Mutating a nanobody against an NlpC/P60 domain-containing protein

The target is a bacterial NlpC/P60 domain-containing protein.

Target sequence: MKRLNNMEASGISREEKIKKLIETAVSLIGRPYEYGAYLNPAADKKIAFDCSSFIQYIFGKVGMELPRSTILQAAAPGKEVSGKTGDEMMPGDVIFFEGNIGHYRHDLFPGRKIFVGHAGLFIGNNRIIHATNNVSVSGVVGQFLNELPAPPYNIVLIKRFF

Starting nanobody sequence: EVQLVESGGGLVQPGGSLRLSCAASGFFLIIYDMSWVRQAPGKGLEWIGRIDLVANTNYNPSLKSLVTISRDNSKNTLYLQMNSLRAEDTATYYCARINNRHGSYYDIWGQGTTVTVSS

All structures and binding effects here are computed predictions, with no experimental measurements behind them.

Variant 1. What does the mutation N100T do in the binder's CDR3 loop? Prediction: affinity is lower than for the starting design, our first reference. N100 makes backbone hydrogen bonds to target N125 and N126, adds a side-chain hydrogen bond to N125, and rests against target F144. Threonine's branch near the backbone may suit this spot poorly, but the variant cannot be placed reliably on the target.

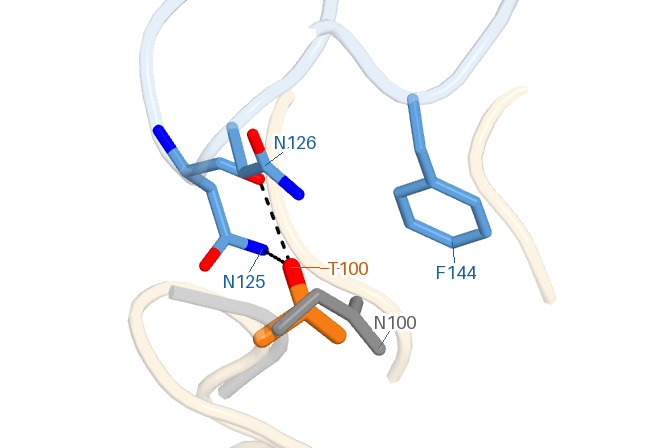
N100T near target N125, N126 and F144, with the old side chain gray, the new one orange and target residues blue. Each close-up shows one of several predicted models, with close polar atoms joined by dashes; a bond that most other predictions lack is treated as absent in the text.

Variant 2. How does CDR1 respond to I30P? Prediction: affinity decreases sharply. Binder I30 lies against E23 and V26 on a target helix, whereas the proline variant has no dependable modelled complex. Proline offers less reach and constrains the backbone, and either could explain the loss.

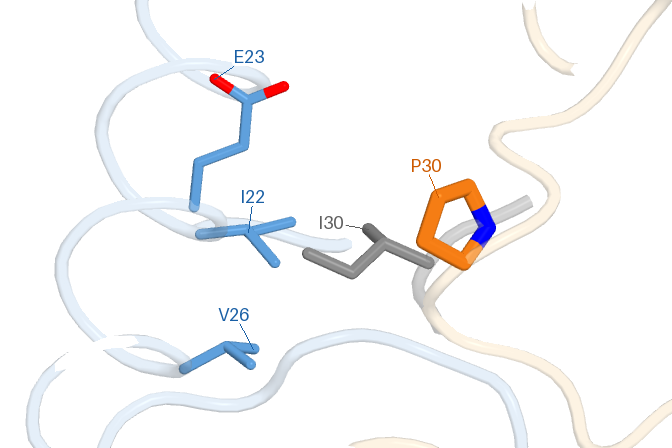
I30P beside target I22, E23 and V26.

Variant 3. What about exchanging isomers at the next position, with I31L? Prediction: affinity is much lower. Binder I31 sits against the hydrophobic target residues I22 and I123; where leucine would sit is uncertain. The two differ only in branching, which suggests that shape matters here.

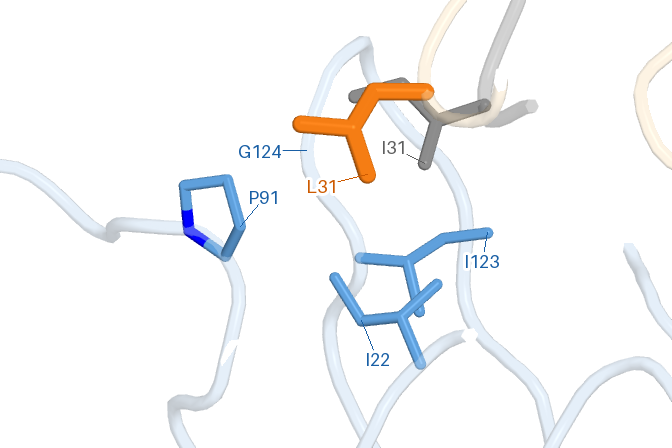
I31L with target I22, P91, I123 and G124.

Variant 4. And if I31H puts a polar ring there? Prediction: affinity again decreases greatly. Histidine plausibly makes a poor substitute for isoleucine against target I22 and I123, though there is no trustworthy binding arrangement to confirm this.

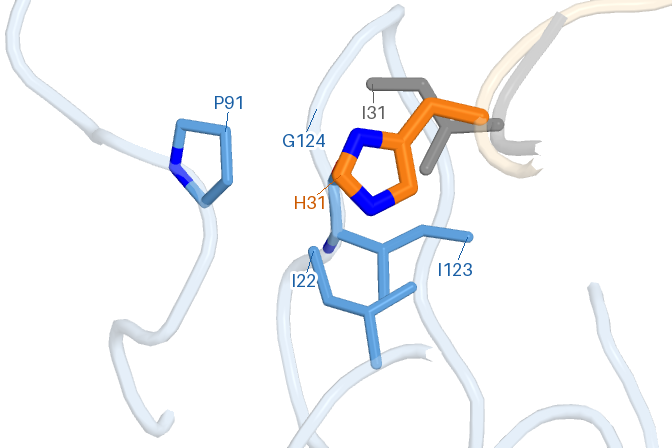
I31H laid onto the earlier design's pose, near target I22, P91, I123 and G124.

Variant 5. What follows from moving a branch in CDR2, with L53I? Prediction: affinity increases, and this variant becomes the reference. Leucine touches target V26 and R127, while isoleucine keeps only R127. The contacts alone do not explain the gain.

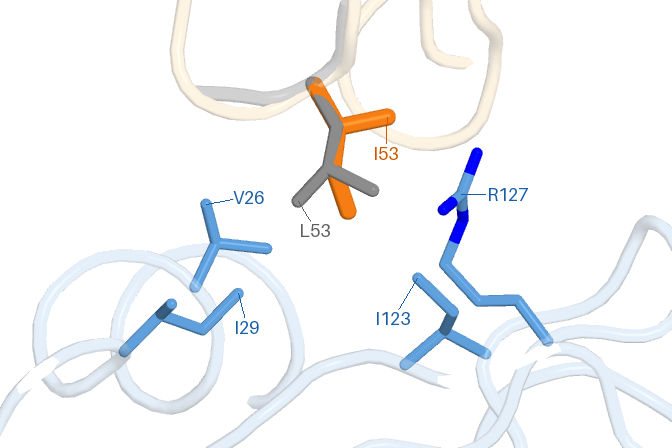
L53I among target V26, I29, I123 and R127.

Variant 6. How does a longer neighbor, V54M, compare? Prediction: affinity is lower. Both valine and methionine lean on I29 in a target loop. Methionine finds no additional partner, so the cost of ordering its flexible chain may go unrepaid.

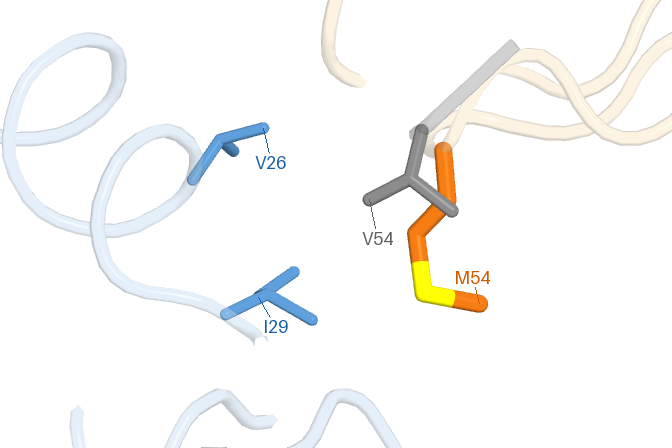
V54M next to target V26 and I29.

Variant 7. What happens when N100D introduces a negative charge? Prediction: there is a large decrease in affinity. Aspartate keeps the backbone hydrogen bonds to target N125 and N126 and the contact with F144, and gains a salt bridge to target R127. However, the side-chain bond to N125 disappears, and binder I31 loses a contact with target P91 that it has in this reference. The salt bridge may not repay the cost of drawing a charge out of water.

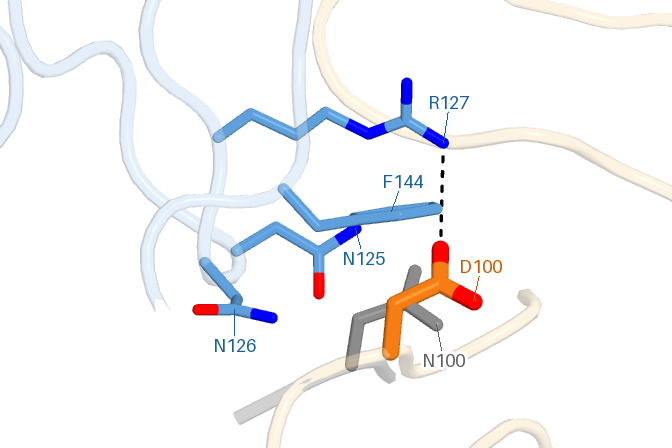
N100D with target N125, N126, R127 and F144.

Variant 8. How does tyrosine fare in CDR1, as I31Y? Prediction: affinity is far lower. In the reference, binder I31 nestles among target I22, P91, I123 and G124. Tyrosine is probably too bulky for that space, although its own contacts cannot be assigned with confidence.

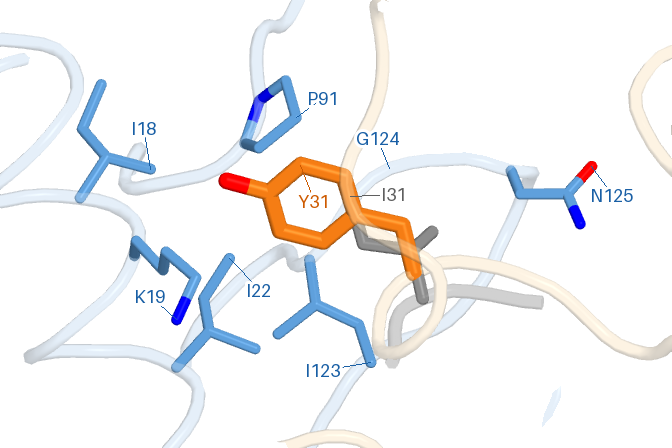
I31Y and nearby target residues, including I22, P91, I123 and G124.

Variant 9. What does removing a CDR1 charge with D33N do? Prediction: affinity is essentially unchanged, and the reference keeps D33. The salt bridge to target R127 becomes a hydrogen bond, so a neutral polar partner appears to serve this arginine about as well.

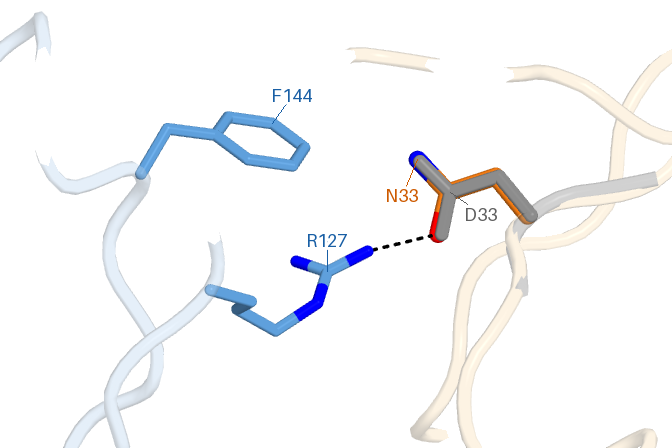
D33N near target R127 and F144.

Variant 10. What comes of lengthening the side chain with I53M? Prediction: affinity decreases steeply. Isoleucine contacts only target R127, while methionine also reaches target I123 and I129. Meanwhile, binder I98 loses its backbone hydrogen bond to target N125, suggesting that the added packing shifts the binder at the expense of CDR3.

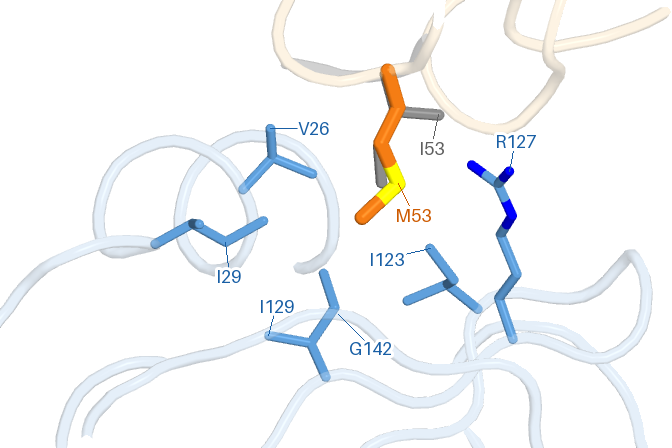
I53M with surrounding target residues, including I123, R127 and I129.

Variant 11. Suppose N100S supplies a smaller polar group: what changes? Prediction: affinity stays about level, and N100 remains. Serine preserves the backbone bonds to target N125 and N126 and the packing against F144, but lacks the side-chain bond to N125. That bond therefore seems dispensable, and its loss alone is unlikely to explain the threonine or aspartate results.

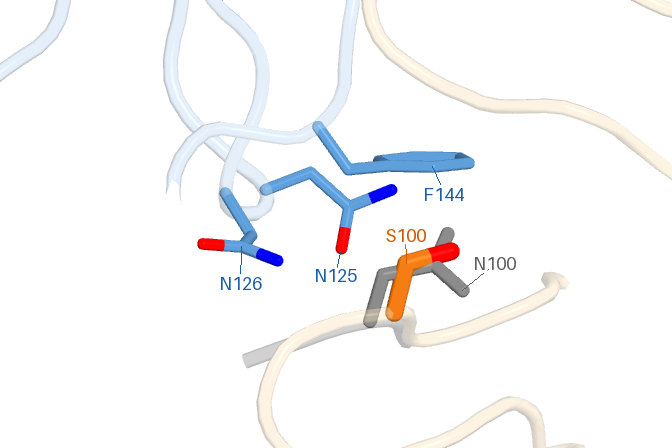
N100S beside target N125, N126 and F144.

Variant 12. What is the effect of trimming a CDR3 side chain with I98V? Prediction: affinity is about the same, so I98 stays. Both residues bond to target N125 through the backbone, which may explain the tolerance. Binder I31 loses touch with target P91, at no evident cost.

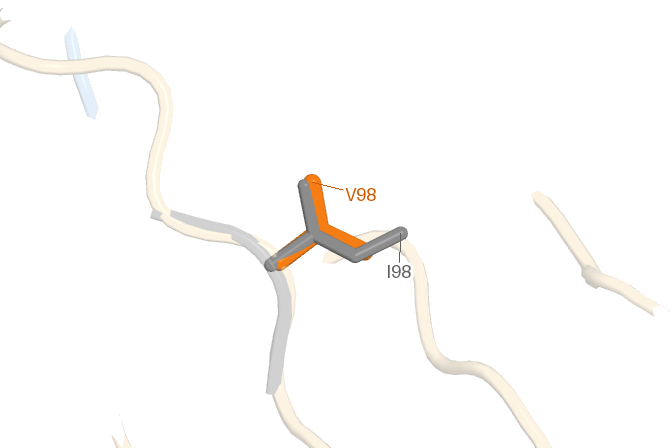
I98V, with no target residue close enough to be drawn.

Variant 13. How does CDR2 take to an aromatic ring, with I53W? Prediction: affinity is much lower. Tryptophan extends beyond target R127 to I29, I123, I129 and G142, and binder I31 gains a backbone hydrogen bond to R127. Yet binder V54 parts from target I29, and binder I98 loses its bond to target N125. As with methionine, new contacts seem to displace more useful ones.

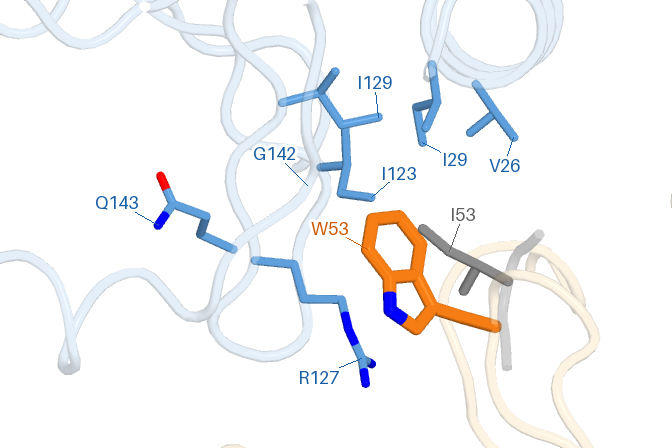
I53W among target residues including I29, I123, R127, I129 and G142.

Variant 14. What if R101N exchanges a long, charged CDR3 side chain for a short amide? Prediction: affinity is higher, making L53I+R101N the reference. Arginine only grazes target N125 and N126. Asparagine settles against N125 and hydrogen-bonds to the backbone of N126, probably a closer match to this polar target loop.

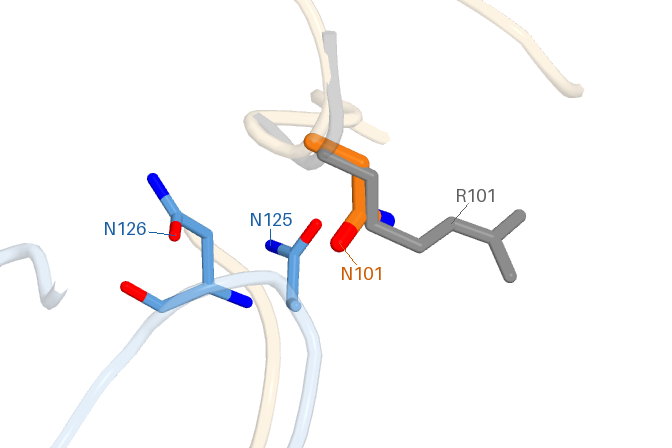
R101N next to target N125 and N126.

Variant 15. How does I31L behave in this new reference? Prediction: affinity decreases markedly, as it did before. Leucine keeps isoleucine's contacts with target I22 and P91 but trades G124 for I123, and binder F28 loses contact with target I18. The altered branching may disturb how CDR1 sits along the helix.

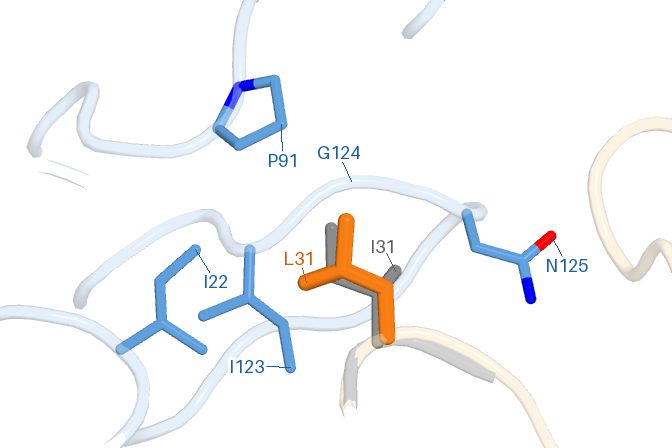
I31L with target I22, P91, I123, G124 and N125.

Variant 16. And what of the largest side chain, in I31W? Prediction: affinity is far lower. Isoleucine fits against target I22, P91 and G124, whereas the tryptophan variant finds no convincing placement. Crowding is a plausible cause, consistent with a site that selects for shape.

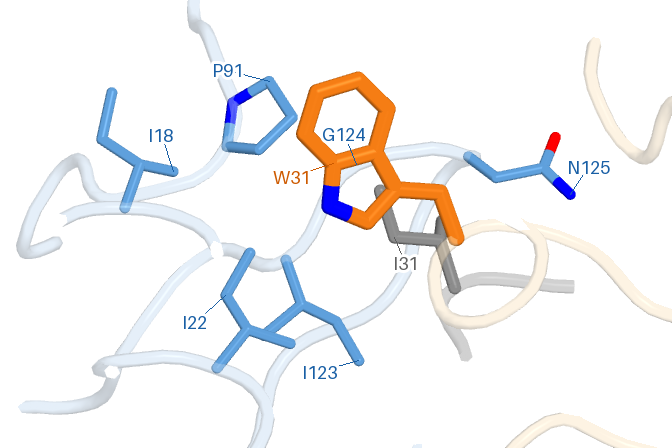
I31W near target residues including I22, P91, I123 and G124.

Variant 17. What happens when N101V replaces the amide with a small hydrophobic group? Prediction: affinity hardly changes, and N101 is retained. Valine gives up the packing on target N125 and the bond to N126, merely brushing those residues and target N146. The earlier gain may thus owe more to removing arginine than to asparagine's new contacts.

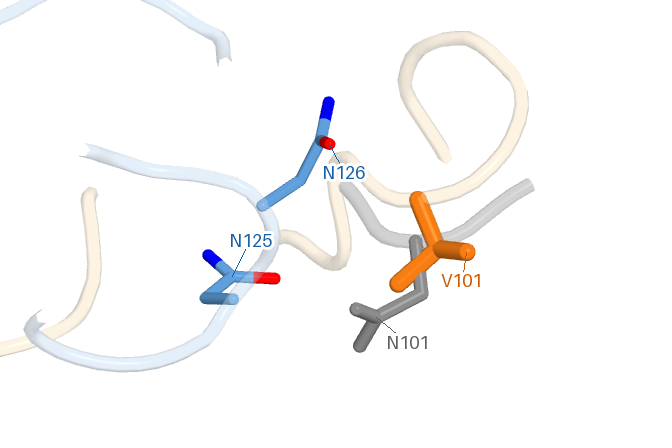
N101V beside target N125 and N126.

The best design overall is L53I+R101N. Its predicted affinity is much higher than that of the starting nanobody, and its interface is modelled with confidence.

Final sequence: EVQLVESGGGLVQPGGSLRLSCAASGFFLIIYDMSWVRQAPGKGLEWIGRIDIVANTNYNPSLKSLVTISRDNSKNTLYLQMNSLRAEDTATYYCARINNNHGSYYDIWGQGTTVTVSS

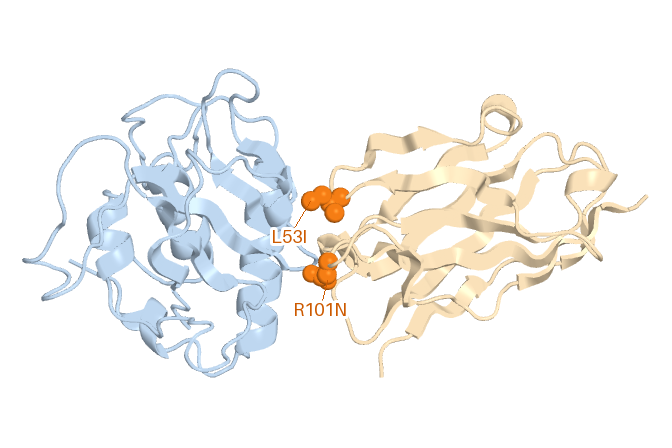
The whole final complex, with the target pale blue, the binder pale orange and the side chains of L53I+R101N as orange spheres.

What, then, does this target want from a binder? The predictions favor hydrophobic CDR1 side chains along its helix: binder F28 against target E15, I18 and K19, binder I30 against target E23 and V26, and binder I31 against target I22, P91 and G124. Isoleucine is strongly preferred at position 31 over leucine, histidine, tyrosine and tryptophan, and at position 30 over proline. Binder Y32 rests on target N125, but like F28 it is never varied.

Around target R127, the predictions favor aspartate or asparagine at binder position 33 and isoleucine at 53, with binder V54 against target I29. Methionine at 53 or 54 and tryptophan at 53 lower predicted affinity, even where they touch more of the target.

At the target's N125 and N126 loop, the favored designs keep the backbone hydrogen bonds from binder positions 98 and 100. They carry isoleucine or valine at 98, asparagine or serine rather than threonine or aspartate at 100, and a compact, uncharged residue such as asparagine or valine in place of arginine at 101.